Nanobody swaps against a pyridoxamine 5'-phosphate oxidase family protein

The target is a pyridoxamine 5'-phosphate oxidase family protein from Actinomycetota: MTVQTWLVDLSGDECARLLEAAVVGRLGVVIQGRPEIFPVSHVYDAESGSVAFPTGGHTKIHAALEWPWVAYEIDGLDESAETAWSVQVVGRAEEITDLELIERLSRLRAERVRWISGESVRWLRIVAVKVSGRRIQAVSPE

The starting nanobody, numbered sequentially along its chain: QVQLQESGGGLVQAGGSLRLSCAASGNILRIILMGWYRQAPGKEREFVAAISDSGRTDYADSVKGRFTISRDNAKNTVYLQMNSLKPEDTAVYYCASLLEAYWGQGTQVTVSS

The predicted pose of the binder on its target:
């Protein structure tokens, strides 16, 4: 039995829905000319189209942001639906200094992941310059 | 391994315009984000503008409405149209491939009063 896959580009709306549903992703940064990846838990702010996350425990992230150009990736696999997908956000990371926004984002994160508690002293967001995604689906013979 | 070459700098009077170009060559992968930074004497490099391969842009507040970044993917070339130039825009302008952190050599822009 041969399994074929079909690769489909996701729409911007599909990418936004997946970013809103996901809670953990991989942040790629450049540190001294080399790529590094940090797992973070994020909140998606649909109004601005931004990914935001607290940075407690990741002090290297703040040092790296003298060069603020980053990539952020989420993915998922659903074996029962025979599908896999990924979404990437590329853009400029910046620190959020608006205390009211920080409080709202902290509340949204706590609603999604109550068991992840951390010091949320500093928050970053990614001002997206590109959002793209792909889905693959296995197609079984009849 | 990517080479970035700027052109179009020069001397211009305040209120004038210049168009910078940046051609990418060499062992080229698809470059997702291209952009411009500038550095005035005695100051740190500062972000000017960025553009993705899909054409979405981001600008520093100091240049919004005056500068326009654009891109020709077929030529691997990025442009910066600079209008309403001010003496404070005087700097060396650097093209960069932003996710790779590669830099061009820079082109001088001088805006005289």
């Amino acid at each position: 039995m041969t399994v074929q896959t079909w690769l489909v580009d996701l729409s911007g709306d599909e990418c936004a829905r997946l970013l809103e549903a996901a809670v953990v992703g991989r942040l790629g940064v450049v540190i001294q000319g080399r790529p590094e990846i940090f797992p973070v838990s994020h909140v998606y702010d649909a109004e601005s189209g931004s990914v935001a996350f607290p940075t407690g425990g990741h002090t290297k992230i703040h040092a790296a942001l003298e060069w603020p150009w980053v990539a952020y990736e989420i993915d998922g696999l659903d074996e029962s639906a025979e599908t896999a997908w990924s979404v990437q956000v590329v853009g400029r990371a910046e620190e959020i200094t608006d205390l009211e926004l920080i409080e709202r984002l902290s509340r949204l994160r706590a609603e999604r992941v109550r068991w992840i508690s951390g010091e949320s002293v500093r928050w970053l967001r990614i001002v997206a310059v590109k959002v793209s995604g792909r889905r693959i689906q296995a197609v079984s013979p009849e | 391994q990517v080479q970035l070459q700027e052109s179009g700098g020069g001397l211009v009077q305040a209120g004038g315009s210049l168009r910078l170009s940046c051609a990418a060559s060499g062992n080229i992968l698809r470059i997702i984000l291209m952009g411009w930074y500038r550095q005035a004497p005695g100051k740190e490099r500062e972000f000017v503008a960025a553009i993705s391969d899909s054409g979405r842009t981001d600008y520093a507040d100091s240049v919004k409405g005056r500068f326009t970044i654009s891109r020709d993917n077929a030529k691997n070339t990025v442009y910066l149209q600079m209008n309403s130039l001010k003496p404070e825009d005087t700097a060396v302008y650097y093209c960069a491939s932003l996710l790779e952190a590669y830099w061009g050599q820079g082109t001088q822009v001088t805006v005289s009063s």

All structures and effects on binding here are computed predictions, untested by experiment.

The first mutant is S54->D in the binder's CDR2, where the serine only grazes target V129 and K130. The swap is predicted to be helpful, and this becomes the current lead. D54 rests against K130, while binder S52 loses its hydrogen bond to the V129 backbone. A negative charge near the lysine probably accounts for the gain, although no salt bridge forms.

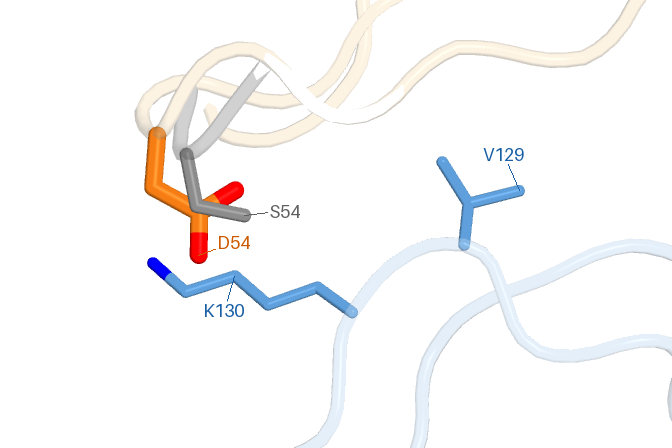
S54->D beside target V129 and K130, with the old side chain gray, the new one orange and target residues blue. In every panel, a dashed line is a polar contact in that particular model; some don't hold up in repeat predictions, and the text doesn't count them.

Next come I32->V, T57->I, A96->F and L98->Y together. Binder L98 lies against target W67 and W69 and makes a backbone hydrogen bond to W67, whereas the other three only skim the surface. This mutant is expected to be a far weaker binder and is dropped. It cannot be placed reliably on the target, so there are no contacts to single out a cause.

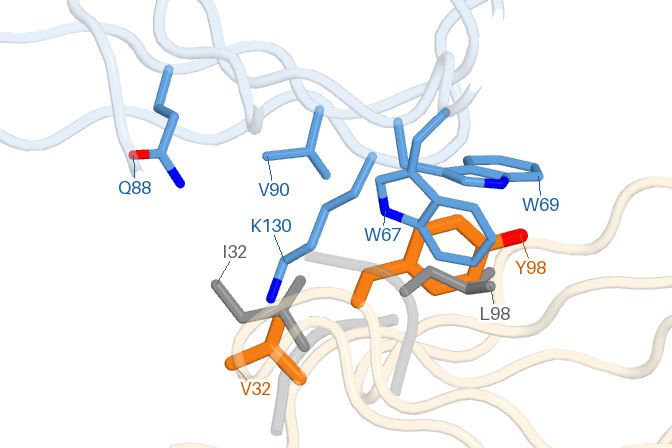
L98->Y and I32->V, overlaid on the lead's pose, with target W67, W69, Q88, V90 and K130.

R56->K shortens a CDR2 side chain that leans on target V129, keeping its charge. It is predicted to be neutral, and the lead stands. The lysine also leans on V129, and binder S52 regains its bond to that residue's backbone. One long, positive side chain seems to serve much like the other.

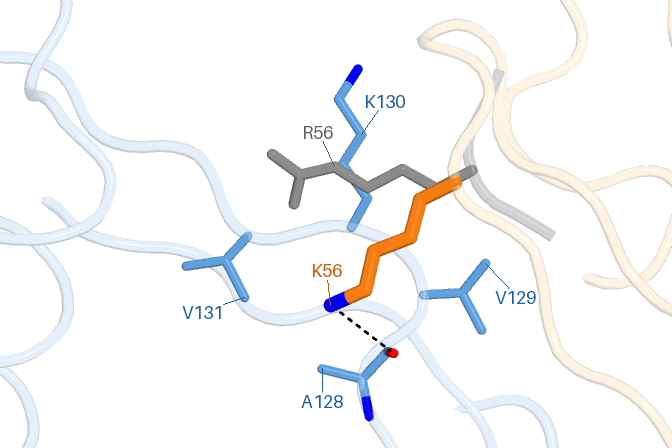
R56->K alongside target A128, V129, K130 and V131.

R56->G removes that side chain from target V129 altogether. The change is predicted to be beneficial and joins D54 in the current lead. Glycine hardly reaches V129, so added contact is not the explanation. Perhaps the loop profits from glycine's backbone freedom, or from shedding bulk and positive charge near target K130.

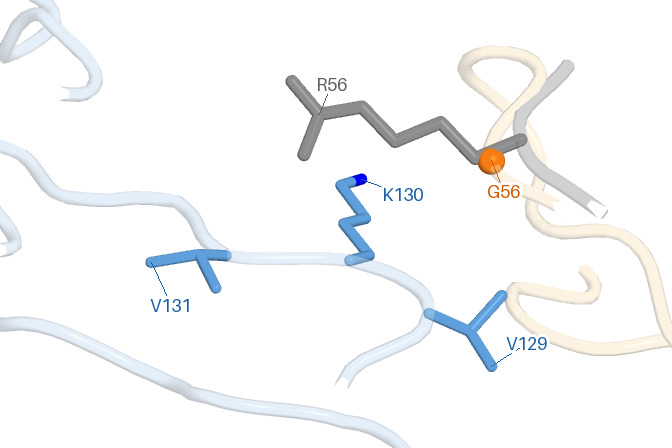
R56->G with target V129, K130 and V131.

L98->Y now appears alone, replacing the CDR3 leucine that sits on target W67 and W69. It is predicted to be harmful, so leucine stays. Tyrosine keeps both tryptophan contacts and the backbone hydrogen bond, but neighboring binder L99 comes away from target V70. The larger ring may nudge CDR3 out of its best fit.

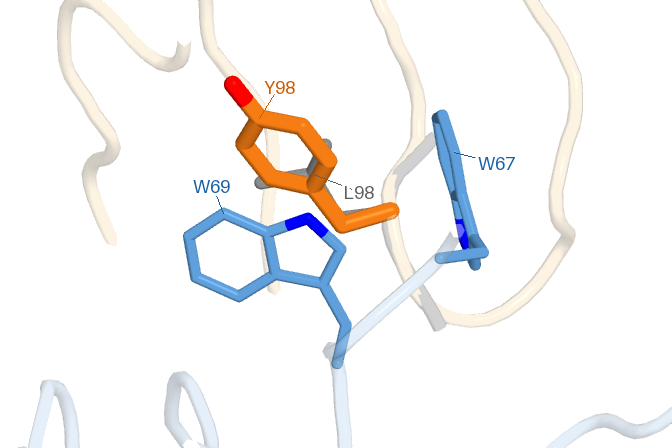
L98->Y against target W67 and W69.

Another mutant combines I32->R, L33->G, I51->V and D53->N. Binder L33 nestles among target W69, V90 and V129, D53 forms a salt bridge with target K130, and both isoleucines are peripheral. The set is predicted to be strongly deleterious and is discarded. No dependable binding pose emerges. Losing a central hydrophobic side chain and a charge pair is a plausible cause, though the swaps cannot be separated.

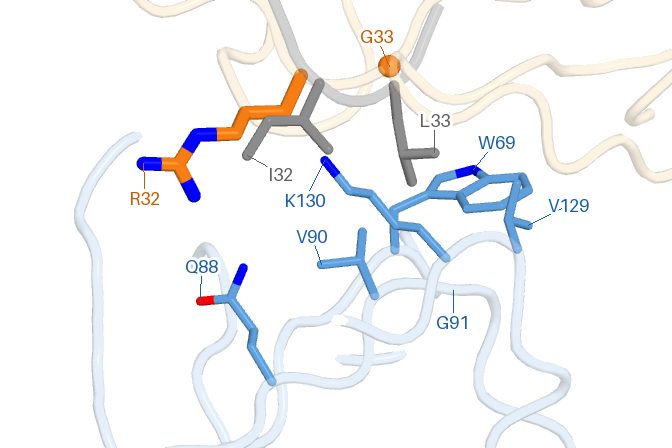
L33->G and I32->R, superimposed on the lead's pose, near target W69, V90, V129 and K130.

R30->D, G56->V, D58->E and L99->W span all three loops. Binder R30 has no persistent partner, G56 brushes target V129, D58 pairs with target R92, and L99 covers target W69, V70 and V90. A much weaker binder is expected, and the lead is unchanged. E58 keeps the salt bridge and reaches target V127, D30 stays free, and W99 trades W69 for target A71. V56 presses on V129, and binder S52 recovers its hydrogen bond, but S52 and D54 both leave target K130. The rearrangement in either CDR2 or CDR3 could be responsible.

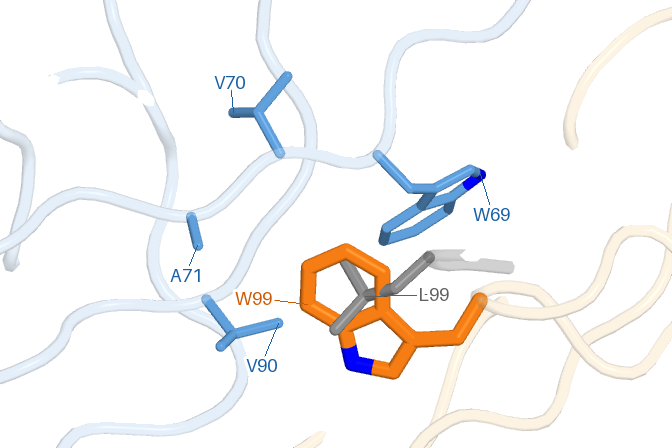
L99->W among target W69, V70, A71 and V90.

D53->W puts a large aromatic ring in place of the aspartate paired with target K130. This is predicted to be very harmful and is not kept. The tryptophan finds no lasting contact, and binder D54 takes over the salt bridge. Apparently that substitute cannot match having both acids beside the lysine.

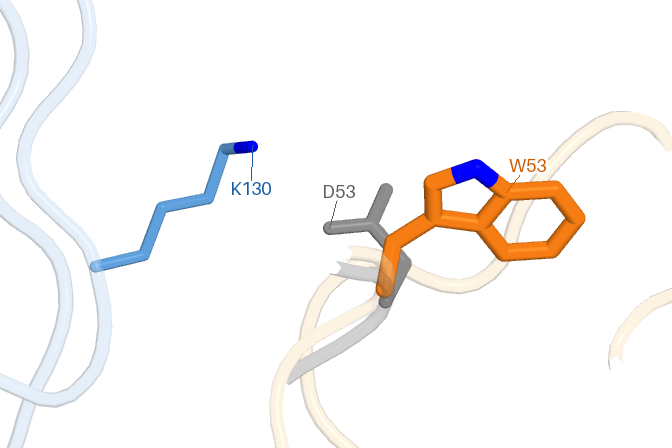
D53->W next to target K130.

D58->Y alters the binder's other salt bridge, the one to target R92. The swap is predicted to be harmless but offers no gain, so D58 remains. Tyrosine lies against R92 and target V127, and binder D53 adds packing against target K130. The new surface contact probably offsets the lost charge pair.

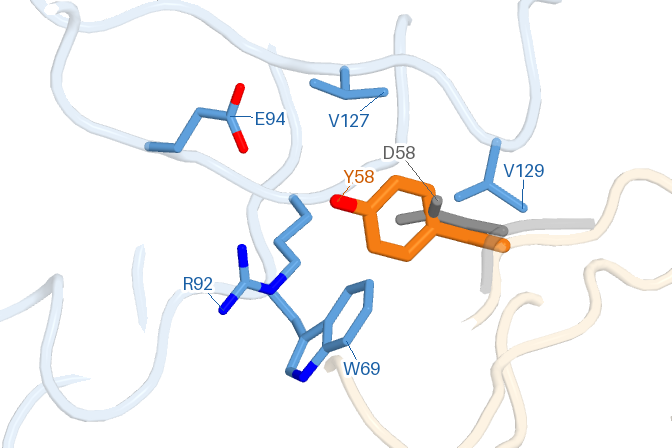
D58->Y with target W69, R92, E94, V127 and V129.

S52->L enlarges a small CDR2 residue tucked against target V129 and K130. The mutant is expected to bind far more weakly and is set aside. Its position on the target is too uncertain to read contacts from, but leucine may simply not fit where the loop approaches the strand.

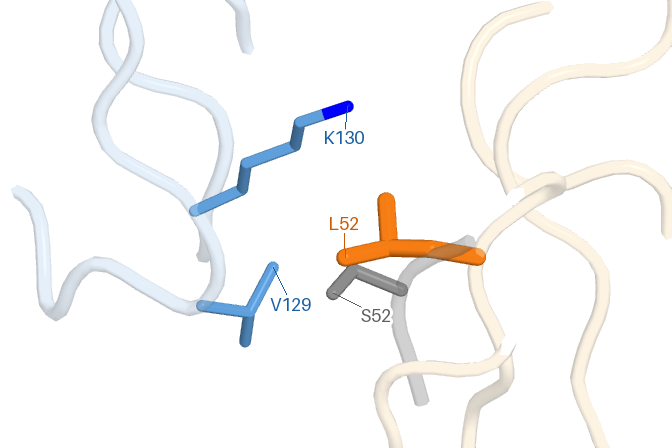
S52->L beside target V129 and K130.

In CDR1, I32->W replaces a residue in glancing contact with target Q88, V90 and K130. It is predicted to be deleterious, and isoleucine is retained. For all its size, tryptophan manages only a light touch on K130, which suggests the ring finds nowhere to settle at this edge.

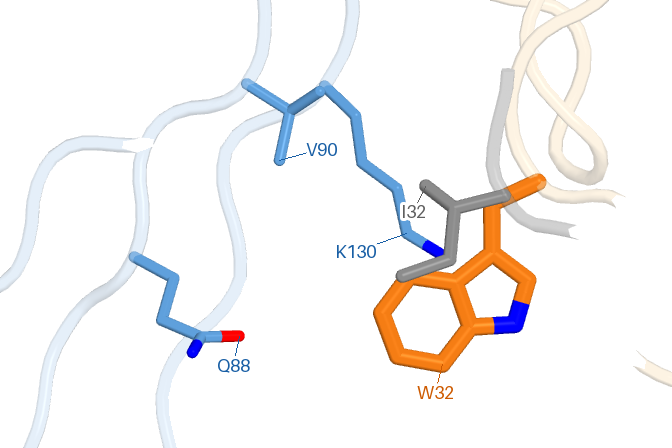
I32->W near target Q88, V90 and K130.

I28->L, L29->R and I31->R in CDR1 arrive with A101->P in CDR3. Of the old residues, only A101 holds a steady contact, with target W67. The combination is predicted to be beneficial, and all four swaps enter the current lead. Proline stays on W67 and the CDR1 trio still has no stable partner, so the contacts do not explain the gain. Proline might stiffen CDR3, or the arginines might suit solvent and an acidic target better than exposed hydrophobic residues do.

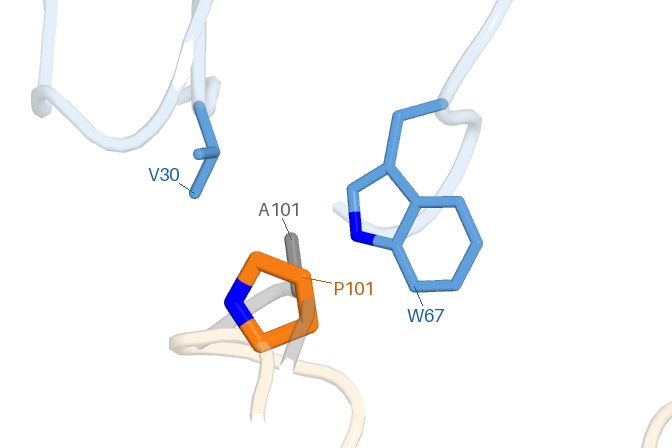
A101->P with target V30 and W67.

D58->I exchanges the acid paired with target R92 for a branched hydrocarbon. The predicted effect is neutral, leaving the lead as it is. Isoleucine contacts target W69, R92, V127 and V129, and binder P101 reaches target V30. As with tyrosine, broader packing appears to compensate for the salt bridge without surpassing it.

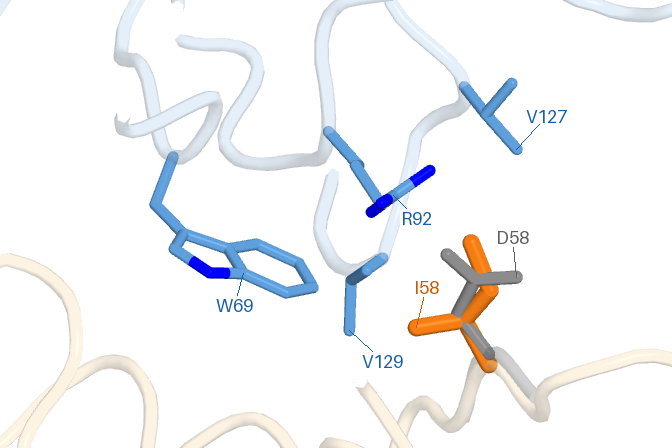
D58->I among target W69, R92, V127 and V129.

G56->L restores a side chain where glycine scarcely meets target V129. It is predicted to be severely harmful, and glycine stays. Leucine settles on V129 and binder S52 again bonds to its backbone, but binder S52 and D54 lose their packing against target K130. The mutant carrying V56 shows the same pattern, suggesting that hydrophobic bulk here draws the loop off the lysine.

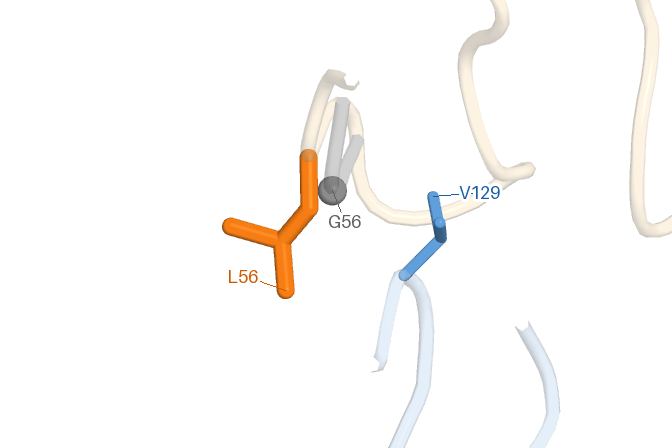
G56->L against target V129.

I32->V, D54->H, D58->N and L99->I are then made together. In the current lead, I32 touches target V90, D54 meets target K130, D58 pairs with target R92, and L99 lies on target W69 and V90. This mutant is expected to be a much weaker binder and goes no further. V32 loosens from V90 and N58 offers R92 only a hydrogen bond, while H54 and I99 keep their partners and the binder's S52 hydrogen bond returns. Removing two acids that face basic residues may be costly, but no swap is isolated.

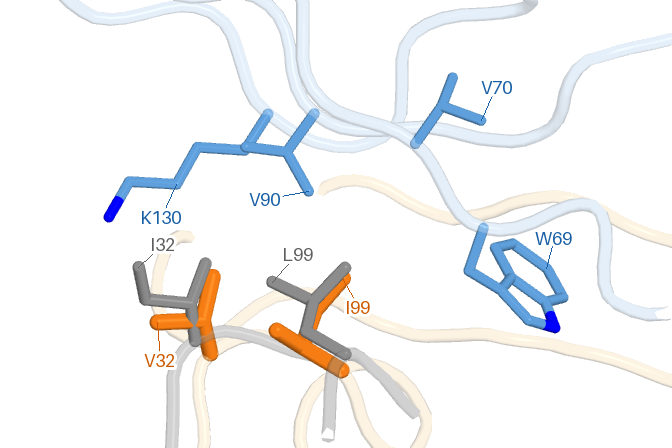
L99->I and I32->V with target W69, V70, V90 and K130.

G56->S adds just a small polar group to the glycine skirting target V129. The swap is predicted to be deleterious and is left out. Serine makes contact with V129, while binder S52 loses its own packing there. Even a small side chain seems to disturb how this loop sits, consistent with glycine outperforming arginine.

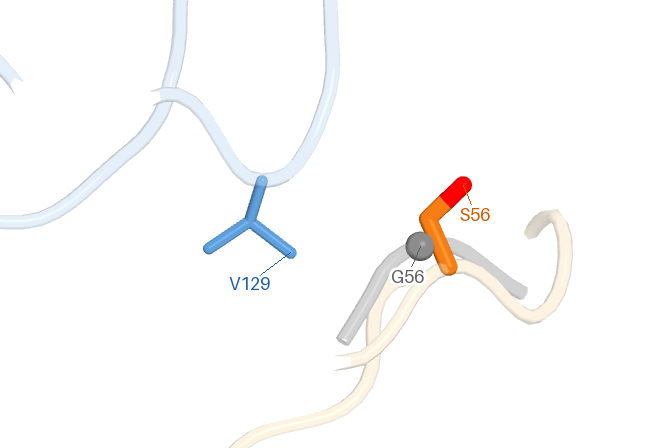
G56->S next to target V129.

L33->V, T57->V, L98->I and E100->V make up the next mutant. Binder L33 spans target W69, V90 and V129, and L98 rests on target W67 and W69. T57 grazes V129, and E100 grazes target V30 and G33. Weaker binding is expected, and the lead holds. V33 retains only V129, and binder L99 also loses W69. I98 preserves the leucine's contacts, V57 stays marginal, V100 has no steady partner, and the binder's S52 hydrogen bond reappears. Thinner coverage of W69 and V90 is a likely cause, though all four swaps could contribute.

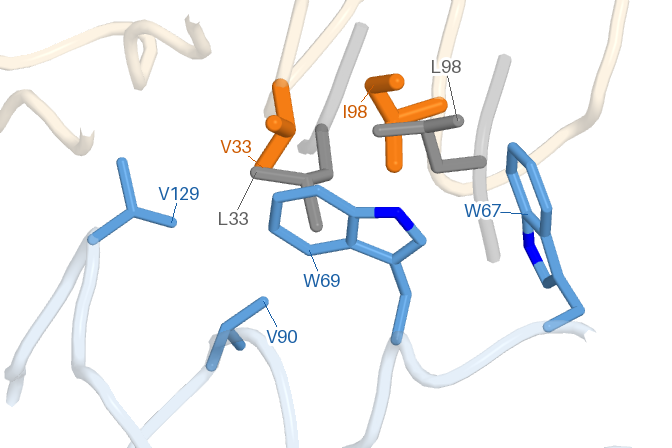
L33->V and L98->I with target W67, W69, V90 and V129.

The best design overall carries I28->L, L29->R, I31->R, S54->D, R56->G and A101->P. It is expected to be a far stronger binder than the starting nanobody, with moderate confidence in its modeled interface.

Its sequence is: QVQLQESGGGLVQAGGSLRLSCAASGNLRRRILMGWYRQAPGKEREFVAAISDDGGTDYADSVKGRFTISRDNAKNTVYLQMNSLKPEDTAVYYCASLLEPYWGQGTQVTVSS

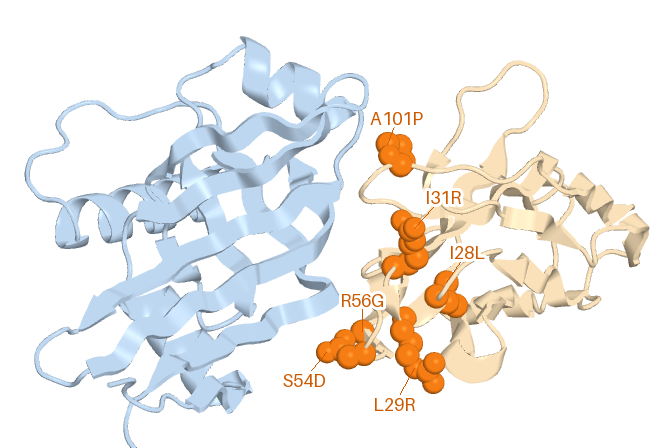
The whole final complex, with the target pale blue, the binder pale orange and side chains that differ from the start as orange spheres.

The predictions favor a binder that covers the target's hydrophobic patch of W67, W69, V90 and V129. Binder L33, L98 and L99 do much of this, with I32 at the edge and P101 on W67. Binder Y37, F47, A50 and W103 also meet the tryptophans, with Y37 hydrogen bonding to W69, although these positions are never varied. Medium aliphatic side chains look preferable to large rings at binder positions 32 and 98. The case for leucine at 33 and 99, proline at 101 and the new CDR1 arginines rests only on combined swaps.

In CDR2, the predictions favor aspartates at 53 and 54 facing target K130, a small serine at 52 and glycine at 56. Position 58 is more permissive, accepting either an acid that pairs with target R92 or a hydrophobic side chain that lies against it. The things to avoid are bulk at 52, a side chain at 56, loss of the acid at 53, and changes that gain contact with target V129 at the expense of K130.